Student: The target is the transcriptional regulator AbiEi antitoxin N-terminal domain-containing protein from Pseudomonadota.

Target sequence: MPEGAGFDQLDMVFQGLASLSPRKLMALLSNCRKVKVIRLFFVFADRHGHAWLKHLDKSKLDFGKGDRQLVKGGKIHPTYRITVPTEFVTMGQGSDDA

Starting minibinder: QKIDPDLLDAGKVLIRAMLLDQIDNGKKEAIVKIPIGSFRLEAVLSDKGVKVSLFEENGKKPLKSVIIPKSSKNFLKKVLSWEFNQ

Modelled complex:
């Protein structure tokens, strides 16, 4: 199975999550202690532009420092500085704009 | 490793969010599934609480599971923060 298959599946899940509570999402993300998971969440979230995204306060989350490797041989995401499959840097619903 | 731990952890965040959304919408019963490569996370909301399980994609027996009874003190907080036993 290609390394990107899990990414595509999670991306499809994110596409369908139009009605999440920003307050409860902040609580979830603030309980998350893994920098790569927080970064990966926003790699997916930025692609779909759901209304709740605008209400998340990234300054209250710990994104850590430095580049992080998630996908061996992948490309570094320009905003979140984690390696992802190439199509997640430049492709998807939101990649044309950002 | 059999499953990418970072993708699994992202999936856990998603299934927690989906469960909270179902509960906030007044659902008394729901099944939520998230595929992660050759695995899937599955959460069952019922009148007894929440059960979250990790399966191989086509598996019938969970590799791991956790139960959050509705009678638990701080039930919603536990829905936000559960972990498998490993």
């Amino acid at each position: 199975m290609p390394e990107g298959a899990g990414f595509d599946q999670l991306d499809m899940v994110f596409q369908g999550l139009a009605s999440l509570s920003p307050r409860k999402l902040m609580a979830l993300l603030s309980n998350c202690r893994k920098v790569k998971v927080i970064r990966l969440f926003f790699v997916f979230a930025d692609r779909h532009g759901h209304a709740w995204l605008k209400h998340l306060d990234k300054s209250k989350l710990d994104f850590g420092k430095g580049d992080r490797q998630l996908v061996k041989g992948g490309k570094i995401h320009p905003t979140y500085r984690i390696t992802v499959p190439t199509e997640f840097v430049t492709m998807g619903q939101g990649s044309d704009d950002a | 490793q059999k499953i990418d731990p970072d993708l699994l952890d992202a999936g856990k965040v998603l299934i927690r969010a989906m469960l909270l959304d179902q509960i906030d919408n007044g659902k008394k019963e729901a099944i939520v599934k998230i595929p992660i490569g050759s695995f899937r996370l599955e959460a069952v909301l019922s009148d007894k609480g929440v059960k979250v399980s990790l399966f191989e994609e086509n598996g019938k027996k969970p590799l791991k599971s956790v139960i959050i009874p509705k009678s638990s003190k701080n039930f919603l907080k536990k829905v936000l923060s559960w972990e498998f036993n490993q």

Tutor: All structures and binding changes here are computed predictions, with nothing measured in the lab.

Student: What does G37E do to the binder?

Tutor: It is predicted to be damaging. G37, in a binder loop, hydrogen-bonds through its backbone to target Q9. Glutamate loses that bond and finds no lasting contact, so its charge may suit this spot poorly.

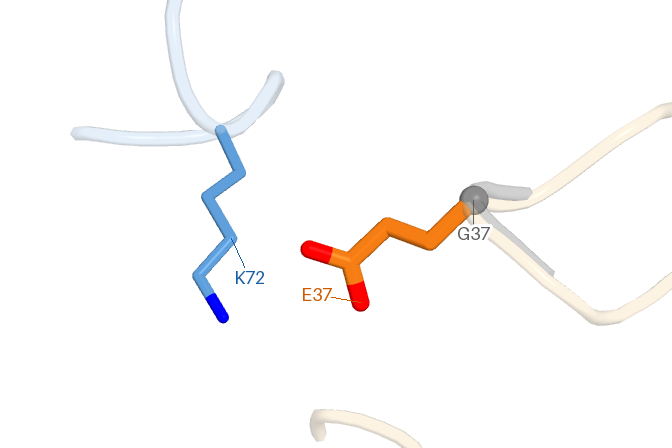
G37E near target K72, with the old binder overlaid on the new pose, the old side chain gray, the new one orange and target residues blue. Each close-up shows one of several predicted models, with close polar atoms joined by dashes; only those that persist from model to model count as bonds in the text.

Student: And D9T, in the binder's first helix?

Tutor: That replacement is predicted to be severely damaging. D9 rests against target K34 and V37 and forms a salt bridge with K34. With threonine, no reliable binding arrangement emerges, perhaps because a neutral side chain cannot supply that charge pairing.

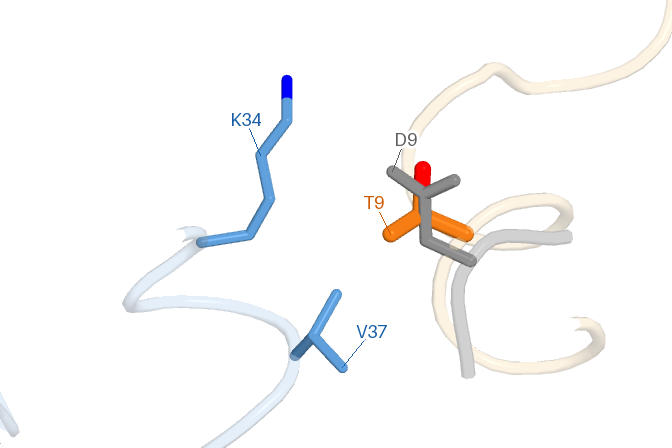
D9T with target K34 and V37.

Student: How does P35V/I36L/L80N fare?

Tutor: The prediction is heavy damage. On the binder's first strand, P35 lies against target Q9, whereas valine only grazes it. L36 gains packing on target L10. In the second helix, N80 still meets target L28, but puts a polar amide against a hydrophobic surface. No single replacement can be blamed.

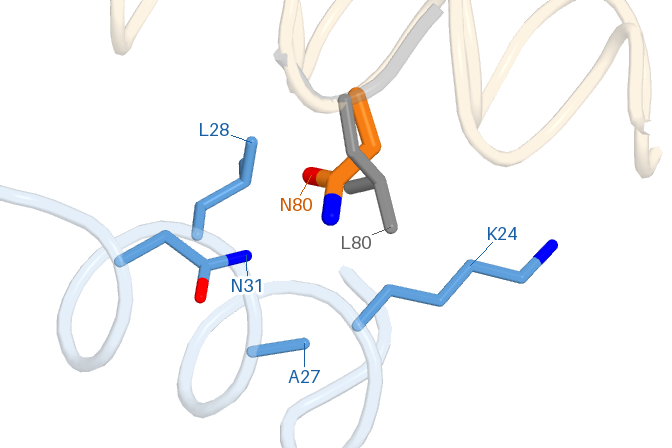
L80N with target K24, A27, L28 and N31.

Student: What about A17V?

Tutor: It is predicted to be very damaging. A17, in the binder's first helix, just brushes target L20, L25 and L28. Valine leaves the complex without a dependable pose, suggesting too little room for a branched side chain.

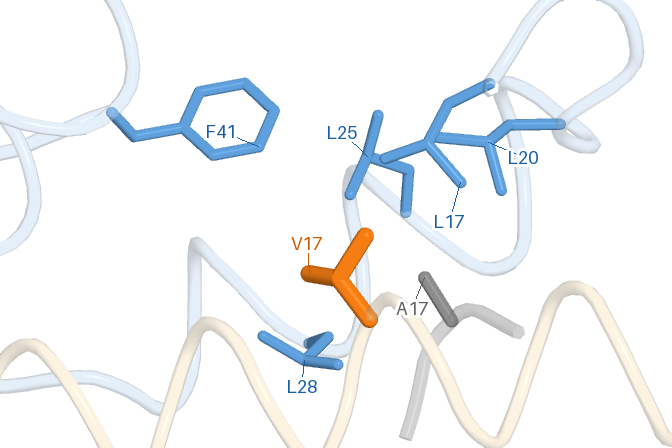
A17V with target L17, L20, L25, L28 and F41.

Student: And L20F, further along that helix?

Tutor: This is predicted to be tolerated, with essentially no change. Leucine and phenylalanine both lie against target K24, so the ring seems to add little. The starting sequence remains the working design.

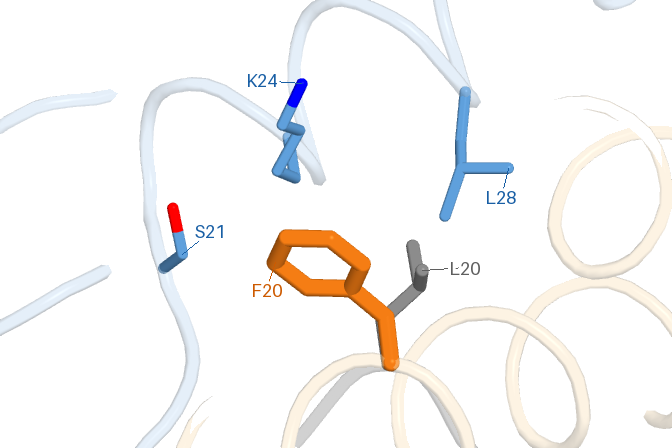
L20F with target S21, K24 and L28.

Student: What happens with D21Q/G37Q/L80M?

Tutor: Together they are predicted to be highly advantageous, and this becomes the working design. In the first helix, Q21 keeps aspartate's contact with target L20 and adds a hydrogen bond to the target's S19 backbone. Q37 retains the backbone bond to target Q9, adds one to the A5 backbone and touches M1. M80 covers target A27 as well as L28. Long, neutral side chains plausibly provide useful reach, though the credit belongs to the set.

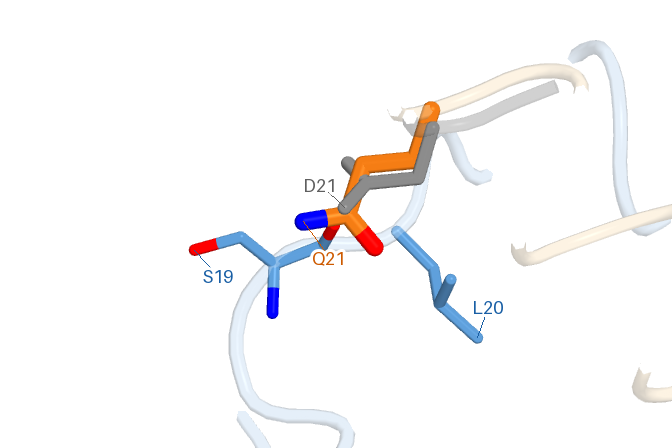
D21Q with target S19 and L20.

Student: From there, what does D24L/P35E/M80F do?

Tutor: Severe damage is predicted, and no pose can be trusted. The design removes the first helix's salt bridge from D24 to target K24, puts a charge where proline meets target Q9, and sets a rigid ring where methionine meets target A27 and L28. Any of these could contribute.

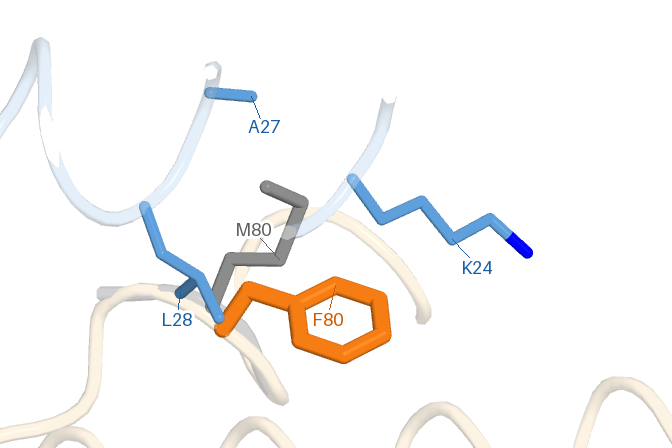
M80F overlaid on the earlier pose, with target K24, A27 and L28.

Student: And Q21N/D24Y/Q37H?

Tutor: This design is predicted to be strongly damaging, and the binder sits differently. N21 leaves target S19 and L20 for K36, V37 and L70. Y24 trades the salt bridge for a patch including target M1 and F7, while H37 holds no steady contact. Fresh contacts in another pose need not make up for those lost.

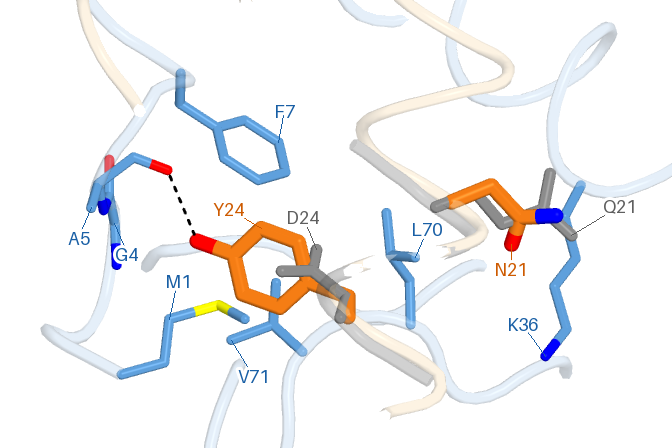
D24Y and Q21N with target M1, G4, A5, F7, K36, L70 and V71, the old binder overlaid on the new pose.

Student: What about D6L, early in the first helix?

Tutor: It is predicted to be damaging. D6 touches target K36 and L70 and forms a salt bridge with K36. Leucine packs against target K36, V37 and L40 without that bridge, and binder Q37 loses its bond to target A5. The added bulk may nudge the binder out of place.

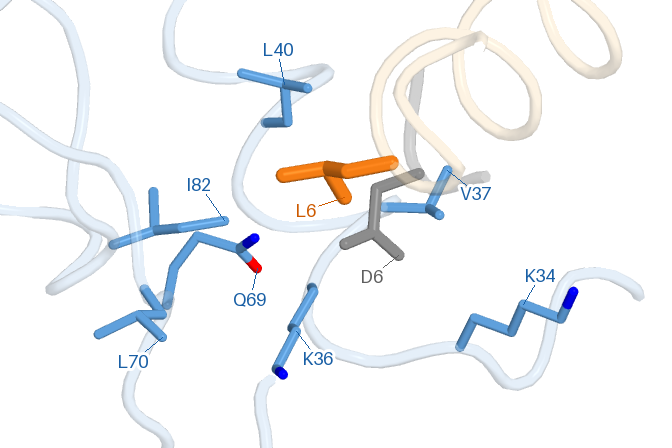
D6L with target K34, K36, V37, L40, Q69, L70 and I82.

Student: How does L14M do, in the same helix?

Tutor: Damage is the prediction. Leucine rests on target F14, and methionine also reaches target L10, V13 and F44. However, binder L20 loses target K24, and binder M80 loses A27 and L28. The longer side chain may gain locally at the expense of the wider fit.

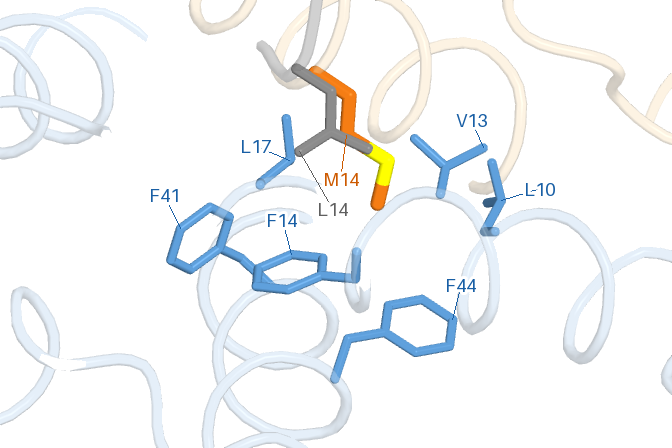
L14M with target L10, V13, F14, L17, F41 and F44.

Student: And D6S?

Tutor: It is predicted to be tolerated, leaving the working design unchanged. Serine only skims target K36, V37, L40 and L70. The salt bridge therefore looks dispensable, and leucine's problem here is more likely its size or hydrophobicity.

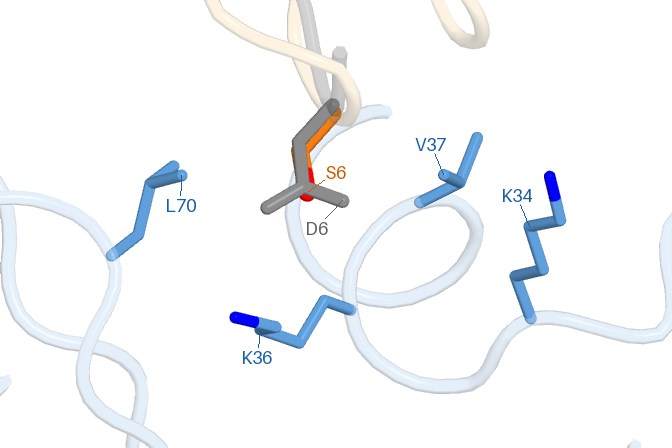
D6S with target K34, K36, V37 and L70.

Student: What does L14V do?

Tutor: The predicted effect is neutral, so leucine stays. Valine keeps the contact with target F14 and adds L17. This hydrophobic site seems to accept a compact side chain more readily than a longer one.

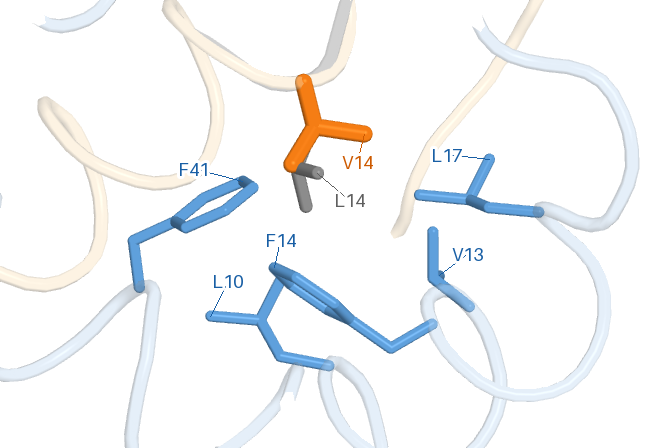
L14V with target L10, V13, F14, L17 and F41.

Student: What about D9L/R16L/Q37E?

Tutor: These are predicted to be severely damaging, with no credible pose. They remove the salt bridge to target K34, replace the first helix's arginine against target L28, and put a charge on the residue bonded to target A5 and Q9. That agrees with D9T and G37E, but leaves R16L's own effect unknown.

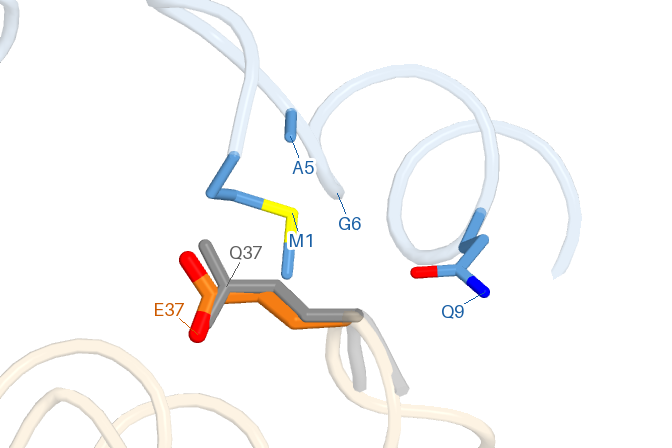
Q37E overlaid on the earlier pose, with target M1, A5, G6 and Q9.

Student: And D6M/D24N/I36E?

Tutor: Heavy damage is predicted, along with a shifted pose. Both aspartates' salt bridges disappear: M6 moves to target S19 and L20, and N24 to target L70. E36 loses isoleucine's faint contact with target Q9, and binder D9 leaves target K34 and V37. The cause cannot be narrowed to one replacement.

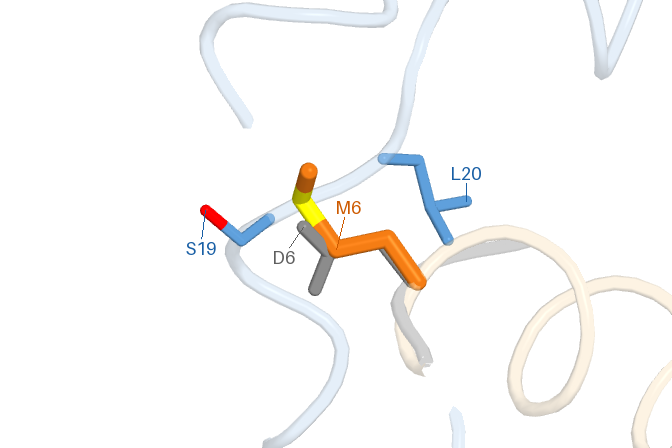
D6M with target S19 and L20, the old binder overlaid on the new pose.

Student: How does L7Q/R16K/P35Y fare?

Tutor: It is predicted to be damaging. L7, in the first helix, packs against target G6 and L10, whereas glutamine merely brushes target E3 and L70. K16 still meets target L28, and Y35 keeps target Q9, adding a backbone hydrogen bond. Lost hydrophobic packing at position 7 is a plausible but unproven cause.

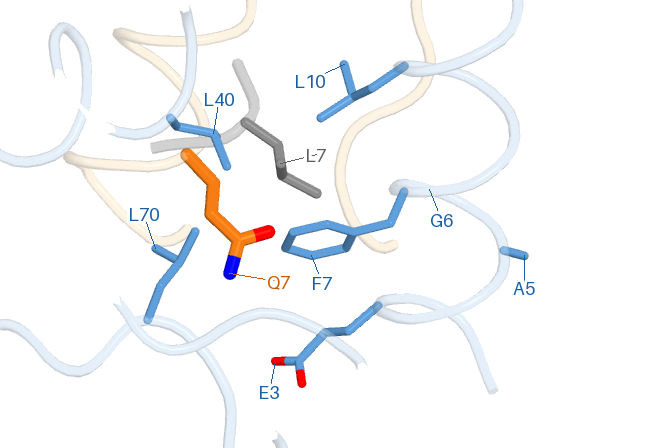
L7Q with target E3, A5, G6, F7, L10, L40 and L70.

Student: What about L14M/D24E/S38N?

Tutor: The combination is predicted to be damaging. M14 again spreads across target L10, V13 and F14. E24 preserves the salt bridge to target K24, and loop residue N38 grazes target M1 as serine does. Elsewhere, binder A17 loses target L20 and binder Q37 loses M1. Methionine is a reasonable suspect, given its result alone.

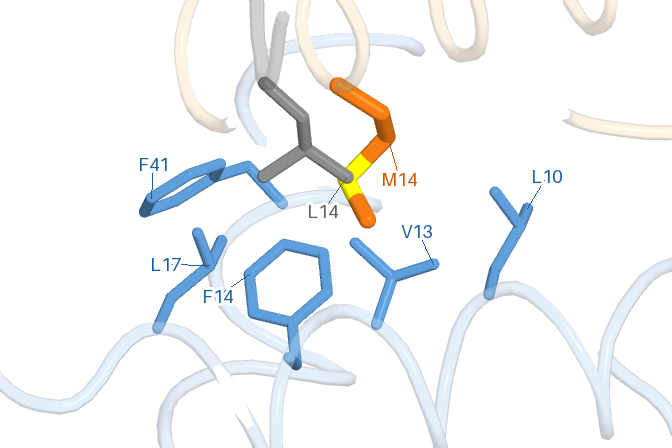
L14M with target L10, V13, F14, L17 and F41.

Student: And A10L, in the first helix?

Tutor: An advantage is predicted, making this the working design. Alanine scarcely reaches target L10, V37 and L40. Leucine packs against target F14, V37, L40, F41 and F44, apparently filling a hydrophobic pocket. That seems to outweigh lost contacts elsewhere, such as binder I34 with target V13.

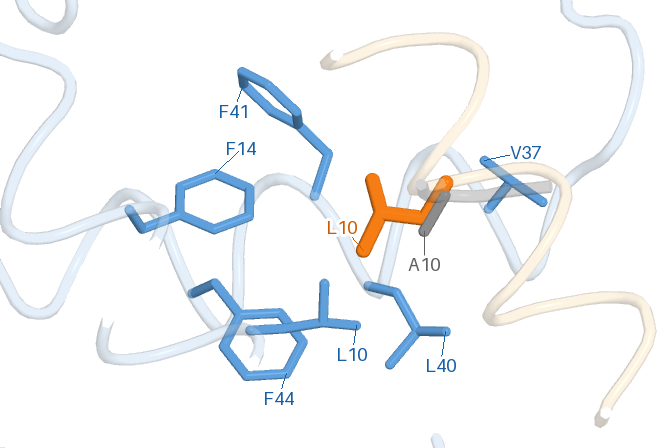
A10L with target L10, F14, V37, L40, F41 and F44.

Student: What does L10A/D24L/W82F do?

Tutor: It is predicted to be highly damaging, and the binder adopts another pose. A10 leaves the pocket for target L20, while L24 exchanges the salt bridge for target F7 and L70. Loop position 82 has no steady contact with either ring. Giving up both pocket and bridge probably matters, though their shares are unclear.

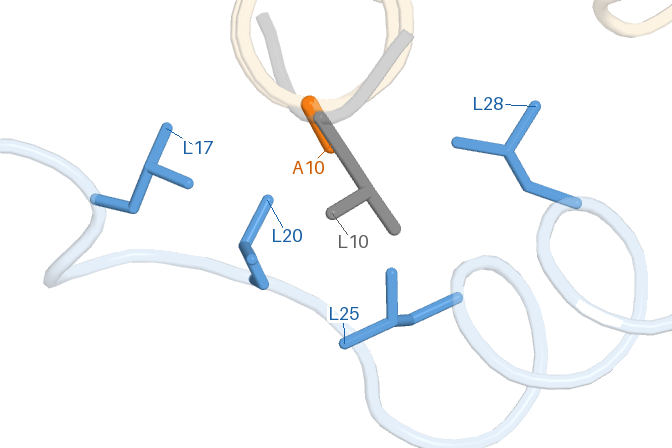
L10A with target L17, L20, L25 and L28, the old binder overlaid on the new pose.

Student: Which design is best overall?

Tutor: The one carrying A10L/D21Q/G37Q/L80M, which has a confidently modelled interface and is predicted to be far better than the start.

Its sequence: QKIDPDLLDLGKVLIRAMLLQQIDNGKKEAIVKIPIQSFRLEAVLSDKGVKVSLFEENGKKPLKSVIIPKSSKNFLKKVMSWEFNQ

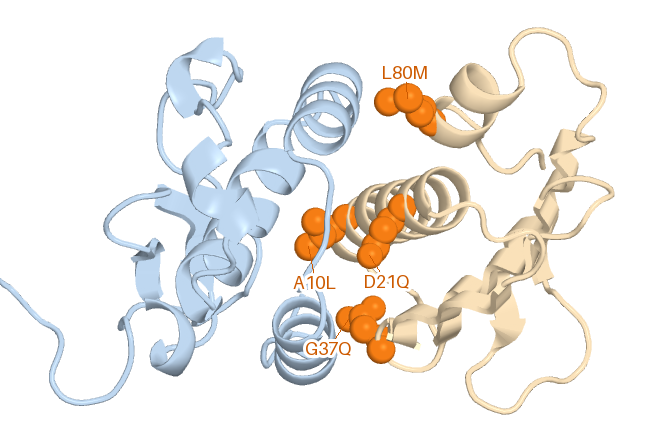
The whole final complex, with the target pale blue, the binder pale orange and side chains that differ from the start as orange spheres.

Student: So what does this target want from a binder?

Tutor: The predictions favor a helix laying hydrophobic side chains into the target's helical face. Binder position 10 prefers leucine to alanine in the pocket around target F14, F41 and F44. Position 14 suits leucine or valine, and position 17 does best as a small alanine.

Around that core, they favor aspartate at binder position 9 for target K34, and probably an acid at 24 for target K24. Glutamines at 21 and 37, bonding to the target's backbone, and methionine at 80, against target A27 and L28, are favored as a group. Binder L7 and P35 look worth keeping, while position 6 accepts serine and 20 accepts phenylalanine.

They disfavor leucine at binder position 6, threonine at 9, methionine at 14, valine at 17 and glutamate at 37, and they warn against extra contacts that cost the binder its fit elsewhere.